Client: How does a small binder grip a site that mixes hydrophobic side chains with polar and charged ones, spread over strands and loops? My target is an N-acetyltransferase from Halobacillus.

Its sequence: MKYNIRKAKAADAEEIAKVSTSSWKSTYENILPDSFLSSLDPRNKRSKWEEFIVEEAENFVYVVETMDGEVVGFCHGGLERTRNYPFRGELYAIYFYKEVQGDGLGQKLLEVLARKLQSEGIQSMLVWVLEENPYRRFYETLGGAVLDEKQITIDGYELTEVAYGWTDVSVMINN

The starting minibinder, 65 residues long: MLRAFRDQSDEKPDEEKIIKRIKFLERARKRGFISEKQFYQILLLYAPFFDPDGKFKRVLKKAKN

Co-folded model of the target and the binder:
């Protein structure tokens, strides 16, 4: 066992911000403008992550850490934010350092989130992901179905997001 | 203490957006991006949002196949 999965603590906020920023830069390098990606600074996000983590009723945050305690991945979920879909839960973010991708950690983190959602009486979940994200098929391998598309604008650049959904998150558990 | 998702039964859904999303799902099904089973399972979740006159009852029967 190389990694441990646990509930995030407020003290993890800086490391979560670093994983998030690093993963954005590596994932979107050829999709989003270099000037936008270069402007991302994890220090600007630390207090926001602290707020999410301490508001446990609204934010389900889990980390993947090495045996030495280094945070190398995380997920963030909760209630579906628009209330315009019949899916009650939402995965807001899941990111890892590039070096640990491919070890099945994404599936393990989503199993933990799915169990948390069920404990709150939530059986369904959706996620939004950029259409051009090279890892979006990860959601299909977990049984997610394409639900919808929408246009978004980042730094004046028009992009498409795709929604994937699970009508029953139990498919992520006991595979 | 429960959260306020009980408002979903009282919320007025944007029916135009729901119809657009169902049409998207039909296109996805026709192109093989989602299965027939996935399509009807998702429509089952939409039924509380949009079924004043029984439109989704036929869909519910189909989803059981």
């Amino acid at each position: 066992m190389k990694y441990n999965i646990r509930k995030a603590k407020a003290a993890d906020a800086e490391e979560i911000a670093k994983v998030s920023t690093s993963s954005w830069k590596s994932t979107y390098e050829n999709i989003l403008p270099d000037s936008f990606l270069s402007s991302l600074d994890p220090r600007n996000k630390r207090s926001k992550w602290e707020e999410f983590i301490v508001e446990e009723a609204e934010n389900f945050v889990y980390v993947v850490e090495t045996m030495d305690g280094e945070v190398v991945g995380f997920c963030h979920g909760g209630l579906e934010r628009t209330r315009n879909y019949p899916f009650r839960g939402e995965l807001y973010a899941i990111y890892f350092y590039k070096e640990v991708q491919g070890d099945g950690l994404g599936q393990k983190l989503l199993e933990v989130l799915a169990r948390k959602l069920q404990s709150e009486g939530i059986q369904s979940m959706l996620v939004w992901v950029l259409e051009e994200n090279p890892y979006r098929r990860f959601y299909e391998t977990l049984g997610g179905a394409v639900l919808d598309e929408k246009q978004i604008t980042i730094d004046g650049y028009e992009l498409t997001e795709v929604a994937y959904g699970w009508t029953d998150v139990s498919v992520m558990i006991n595979n | 203490m429960l959260r306020a998702f009980r408002d979903q039964s009282d919320e007025k859904p944007d029916e135009e957006k729901i119809i657009k999303r169902i049409k998207f799902l039909e296109r996805a099904r026709k192109r093989g991006f989602i299965s027939e089973k996935q399509f009807y399972q998702i429509l089952l979740l939409y039924a509380p949002f949009f079924d004043p006159d029984g439109k989704f009852k036929r869909v519910l029967k189909k989803a059981k196949n």

Consultant: It has to cover nonpolar surface while leaving polar groups a partner or access to water. Every structure and effect here comes from computational prediction of the interface, not measurement.

From the binder's first helix, F24 lies along target V146 to E149, L25 meets target L147, and R21 spans the gap between that strand and the target's N84 loop. From the second helix, I42, L45, Y46 and F49 together cover target N84 to F87, L147 and T167.

Client: Take each step against the baseline, meaning the best design so far. What does L25I do to that first-helix contact with target L147?

Consultant: It is predicted to be advantageous and becomes the baseline. Isoleucine still rests on L147. It has the same volume as leucine but branches nearer the backbone, so the gain may reflect a closer fit.

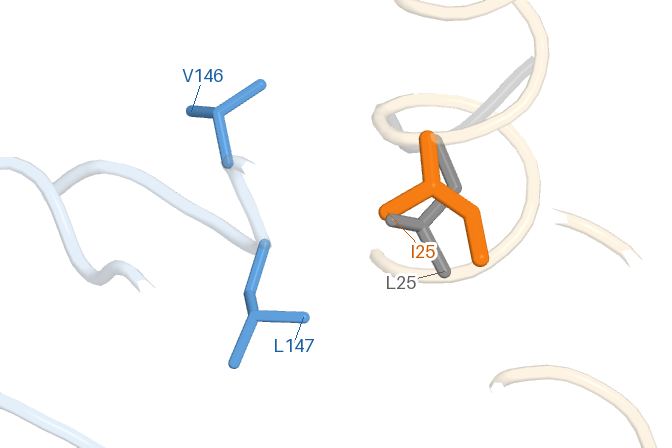
L25I beside target V146 and L147, with the old side chain gray, the new one orange and target residues blue. Here and below, any dashes link polar atoms that lie close in one sampled model; the text follows the consensus of the predictions, so the two can differ.

Client: What about I25M/Q41L/Y46I? I25 touches target L147, while Q41 and Y46, in the second helix, touch target T167 and P86 respectively.

Consultant: Computed binding goes down sharply, and the baseline stands. No reliable bound arrangement emerges. Losing the tyrosine ring against proline could matter, but this step cannot separate the three substitutions.

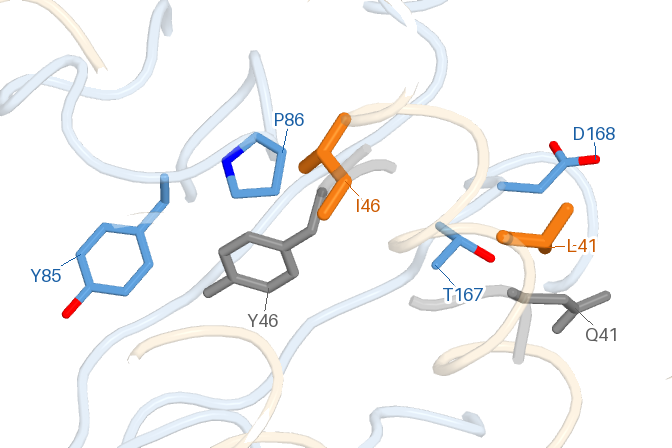
Y46I and Q41L, laid onto the earlier pose, near target Y85, P86 and T167.

Client: And R21Q/F33R? R21 hydrogen-bonds to the target's N84 backbone, lies against its Y85 and forms a salt bridge with its D148. Binder loop residue F33 grazes target V146.

Consultant: The pair is expected to enhance affinity and joins L25I in the baseline. The binder shifts, and Q21 keeps the hydrogen bond and Y85 contact without the salt bridge. R33 lies more fully against V146, despite the like charge of target R136 nearby. Glutamine's amide may suffice at the loop while arginine's long stem covers the valine, but neither can be credited alone.

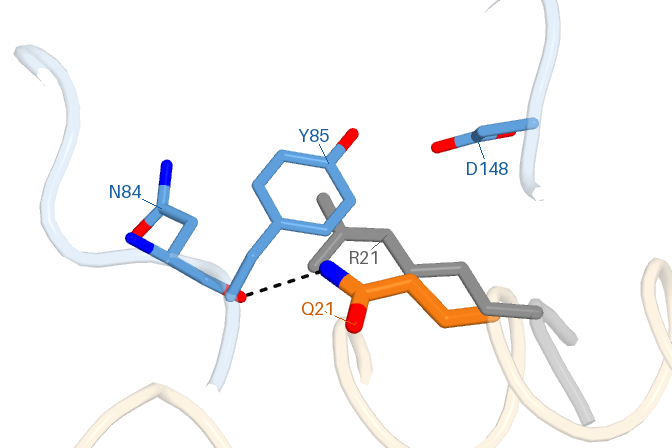
R21Q with target N84, Y85 and D148.

Client: L45, in the second helix, sits against target P86, F87 and T167. How does L45M fare?

Consultant: It is predicted to be neutral, so leucine stays. The pose moves, and methionine retains P86 and T167 but loses F87. A flexible hydrophobic chain of similar size seems an adequate substitute.

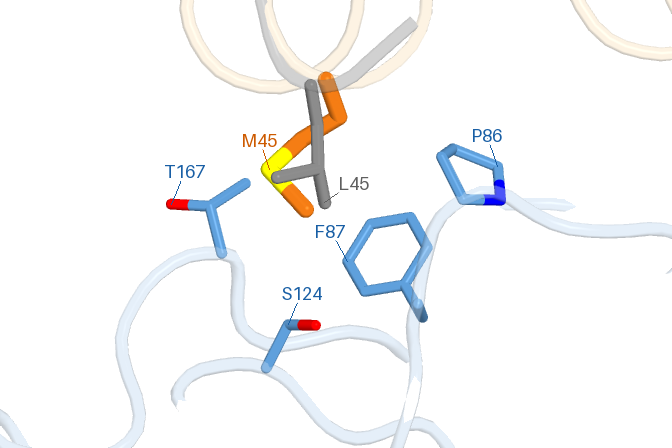
L45M among target P86, F87, S124 and T167.

Client: Its neighbor Y46 rests on target P86. What happens with Y46M?

Consultant: The calculation strongly disfavors it, and tyrosine remains. Methionine still reaches P86, so the contact alone does not explain the loss. A flat aromatic face often stacks well on proline, which a flexible thioether may imitate poorly.

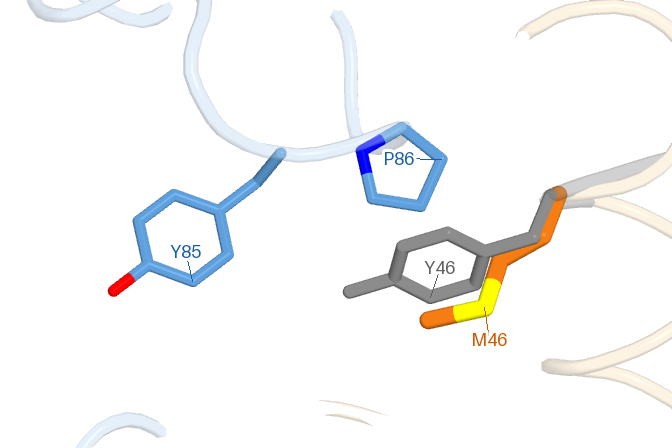
Y46M beside target Y85 and P86.

Client: What of D7N, at a binder loop position with no lasting target contact?

Consultant: Computed binding is essentially unchanged, and the substitution is not kept. Although the binder repositions, asparagine finds no steady partner either, which may be why removing the charge matters little.

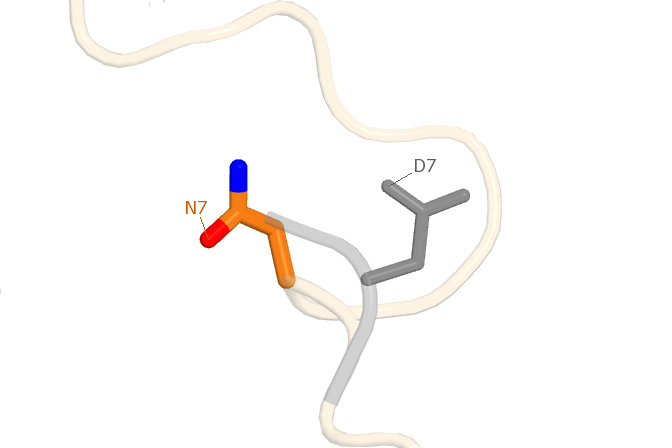
D7N, with the old binder laid onto the new pose and no target residue close enough to draw.

Client: Binder loop residues K12 and D53 also lack steady contacts. How about K12V/D53V?

Consultant: That is predicted to be tolerated, without displacing the baseline. In a shifted pose, V12 brushes target N84 and V53 stays unengaged. Neither valine appears to bury enough target surface to help.

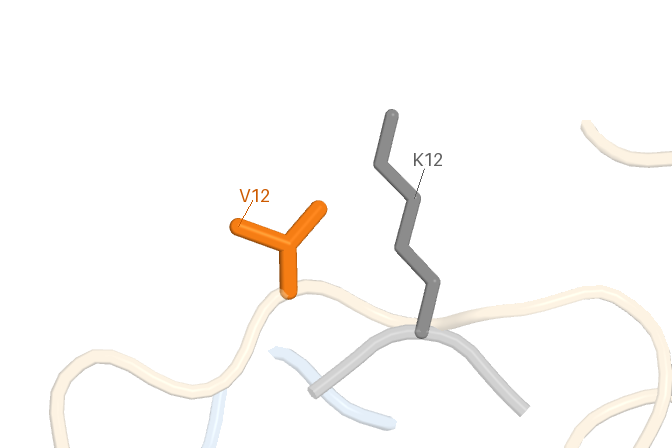
K12V, with the old binder laid onto the new pose and no target residue within drawing range.

Client: What does E11V/L45M do? Binder loop residue E11 has no stable partner, and L45 meets target P86, F87 and T167.

Consultant: Expected affinity stays about level, so neither is carried forward. The pose adjusts, V11 skims target R83, and M45 keeps leucine's partners. This again suggests that methionine can cover the patch.

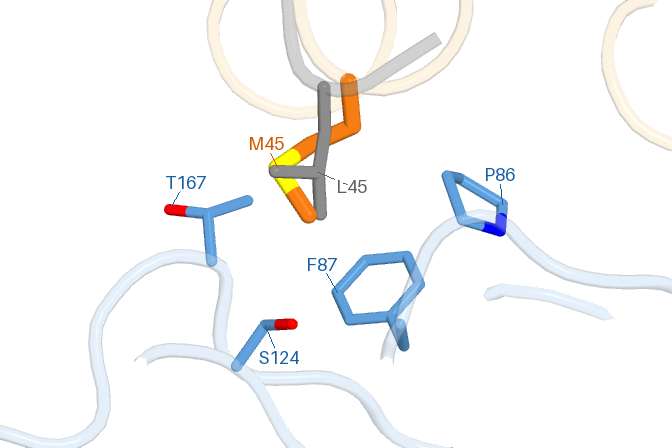
L45M against target P86, F87, S124 and T167.

Client: Consider E11R/F24L/I25R. E11 is unengaged, F24 lies along target V146 to E149, and I25 touches target L147.

Consultant: This is predicted to be severely damaging and is set aside. The binder has no dependable placement, leaving the cause uncertain. Leucine could cover less of the strand than phenylalanine, R25 would put a charge against hydrophobic L147, and R11 might repel target R83.

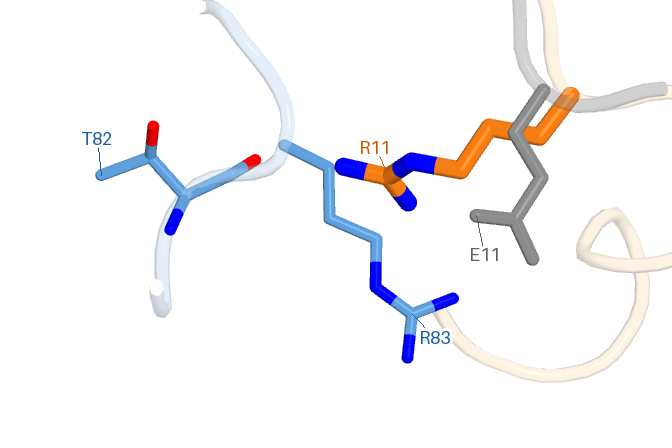
E11R, laid onto the earlier pose, near target T82 and R83.

Client: And Q8M/I42G/L45F? Q8 is in a binder loop without steady contact. In the second helix, I42 touches target F87 and L147, and L45 touches target P86, F87 and T167.

Consultant: The combination is expected to reduce affinity greatly, so the baseline holds. No trustworthy complex is predicted. Glycine removes a hydrophobic side chain and can weaken a helix, while phenylalanine might crowd the patch, but the blame cannot be apportioned.

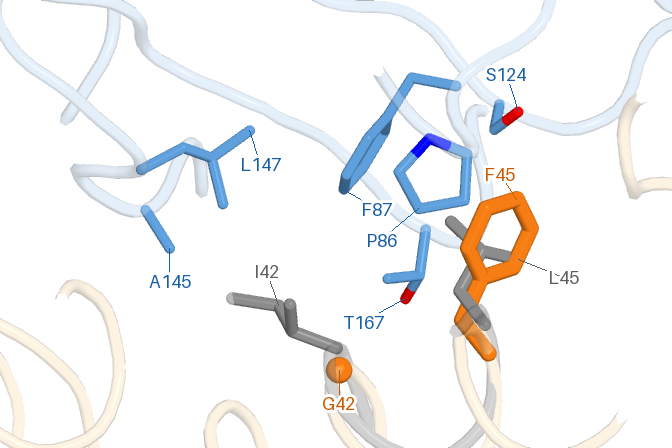
L45F and I42G with target P86, F87, L147 and T167.

Client: What does E11V do alone, given that the glutamate holds no steady contact?

Consultant: The calculation is indifferent to it, and E11 stays. The binder moves, but valine makes no lasting contact, suggesting that neither side chain contributes much.

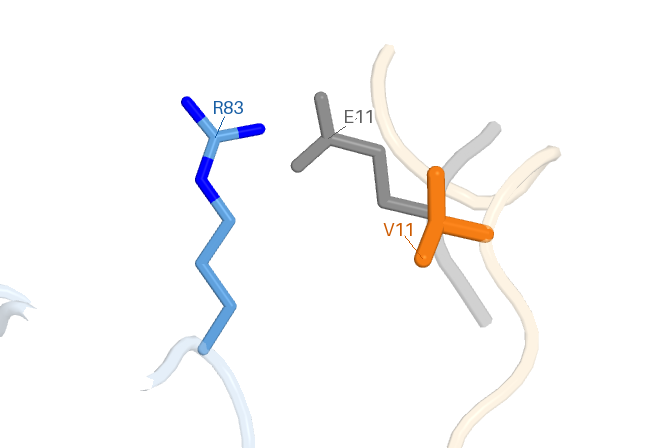
E11V near target R83.

Client: How about Q8A, shortening that unengaged loop glutamine?

Consultant: A neutral effect is predicted, leaving the baseline as it is. Alanine has no regular partner either, so the amide is probably dispensable.

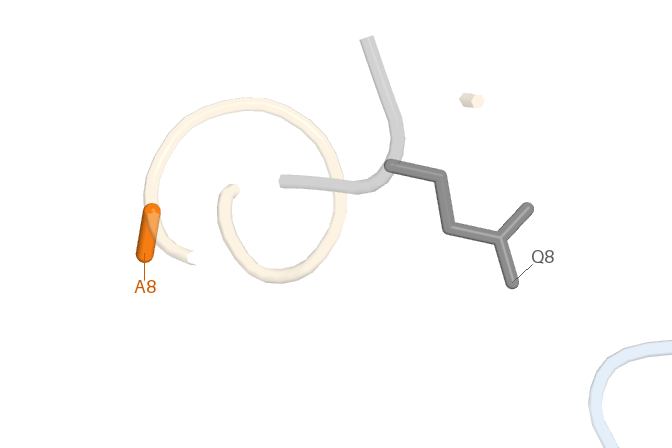
Q8A, with the old binder laid onto the new pose and no target residue near enough to show.

Client: Binder F5 is another loop residue without a consistent contact. What follows from F5L?

Consultant: It is predicted to be tolerated, but is not adopted. The pose changes and leucine remains unengaged, so this ring seems to add little to the interface.

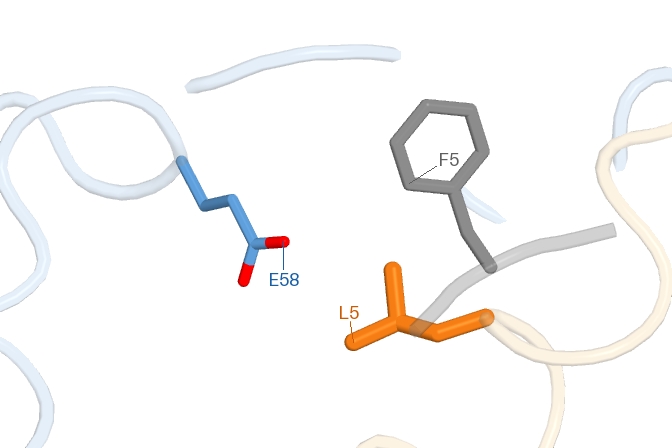
F5L and target E58, with the old binder laid onto the new pose.

Client: What about E11K/I25W, replacing the free loop glutamate and the isoleucine on target L147?

Consultant: Computed binding falls steeply, and both are dropped. The placement is too uncertain to assign contacts. Tryptophan may be too bulky beside L147, although lysine near target R83 could also contribute.

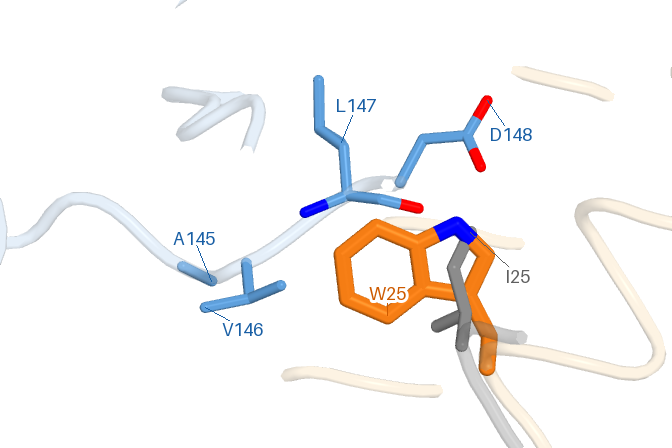
I25W with target A145, V146, L147 and D148.

Client: And E11W, at that same partnerless loop position?

Consultant: Predicted affinity hardly changes, so glutamate is retained. In a shifted pose, tryptophan lies against target R83, Y85 and P86 and hydrogen-bonds to the Y85 backbone. Meanwhile, binder F49 loses Y85 and P86. The new ring appears to take over surface already covered, with gain and loss roughly cancelling.

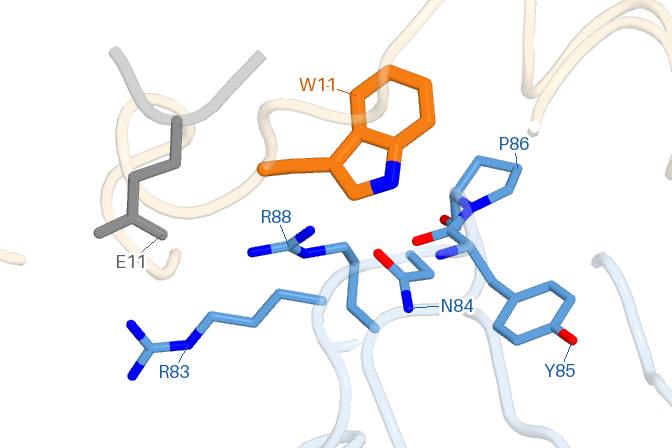
E11W by target R83, N84, Y85 and P86, with the old binder laid onto the new pose.

Client: How does Q21F/R33K fare? Q21 hydrogen-bonds to the target's N84 backbone and touches its Y85, while R33 lies on target V146, near target R136.

Consultant: It is predicted to be highly deleterious and is not kept. F21 contacts target Y85, P86 and L147, but its ring cannot supply the hydrogen bond, and K33 only grazes V146. As the binder shifts, its K17 gains target N84 and its F49 loses target Y85 and P86. The missing hydrogen bond is a plausible cause, though weaker packing at binder positions 33 and 49 may share responsibility.

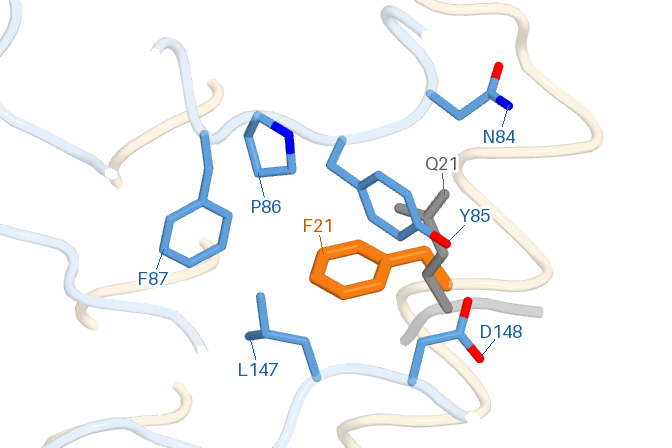
Q21F among target N84, Y85, P86 and L147.

Client: What happens with S9D/K12V/I42L? Binder loop residues S9 and K12 have no steady partners, and I42 touches target F87 and L147.

Consultant: The set is predicted to be beneficial and becomes the baseline. The pose shifts, with L42 keeping F87 and exchanging L147 for target T167. D9 lightly touches target R83, and V12 has no lasting contact. Elsewhere, binder K17 gains target N84, binder F49 loses target Y85, and binder R3 approaches the like-charged R83. Leucine may seat the helix better, and aspartate may complement R83, but no substitution is isolated.

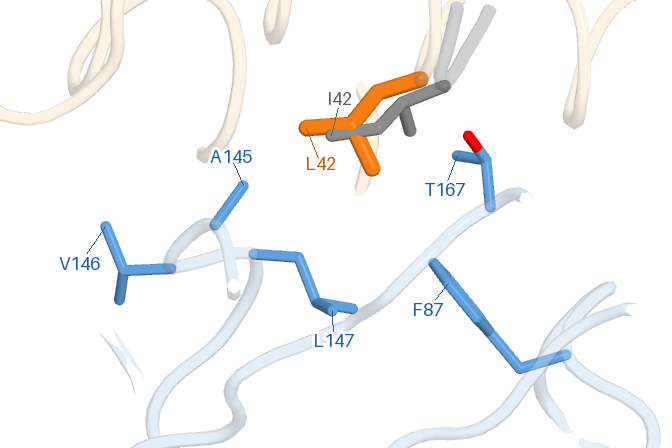
I42L with target F87, A145, V146, L147 and T167.

Client: Which design is best overall?

Consultant: The one carrying S9D/K12V/R21Q/L25I/F33R/I42L. Its computed binding is far better than the starting design's, and its interface is confidently predicted, including a salt bridge from binder R33 to target E149.

Its sequence: MLRAFRDQDDEVPDEEKIIKQIKFIERARKRGRISEKQFYQLLLLYAPFFDPDGKFKRVLKKAKN

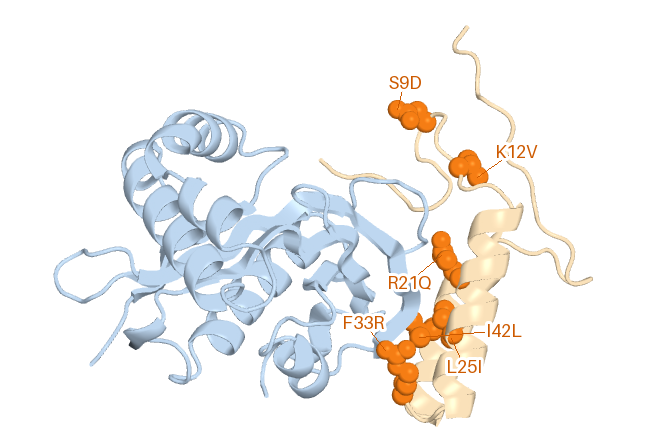
The whole final complex, with the target pale blue, the binder pale orange and side chains that differ from the start as orange spheres.

Client: So what does this target want from a binder?

Consultant: The predictions favor closely fitted hydrophobic side chains with polar support. Along the target's A145 to E149 strand, binder F24, I25 and I34 provide the cover, with isoleucine preferred to leucine at 25. Over target P86, F87 and T167, the favored binder has leucine at 42, leucine or methionine at 45, and tyrosine rather than methionine at 46. Binder Q21, bonded to the target's N84 backbone, and binder R33, lying on target V146, are favored as a pair.

The calculations argue against losing the tyrosine at 46. They also caution against phenylalanine at 21, arginine or tryptophan at 25, and glycine at 42, though those warnings come from combined substitutions. Single substitutions at binder loop positions 5, 7, 8 and 11 offer little predicted gain, even when they add contacts, possibly because the surface they reach is largely covered already.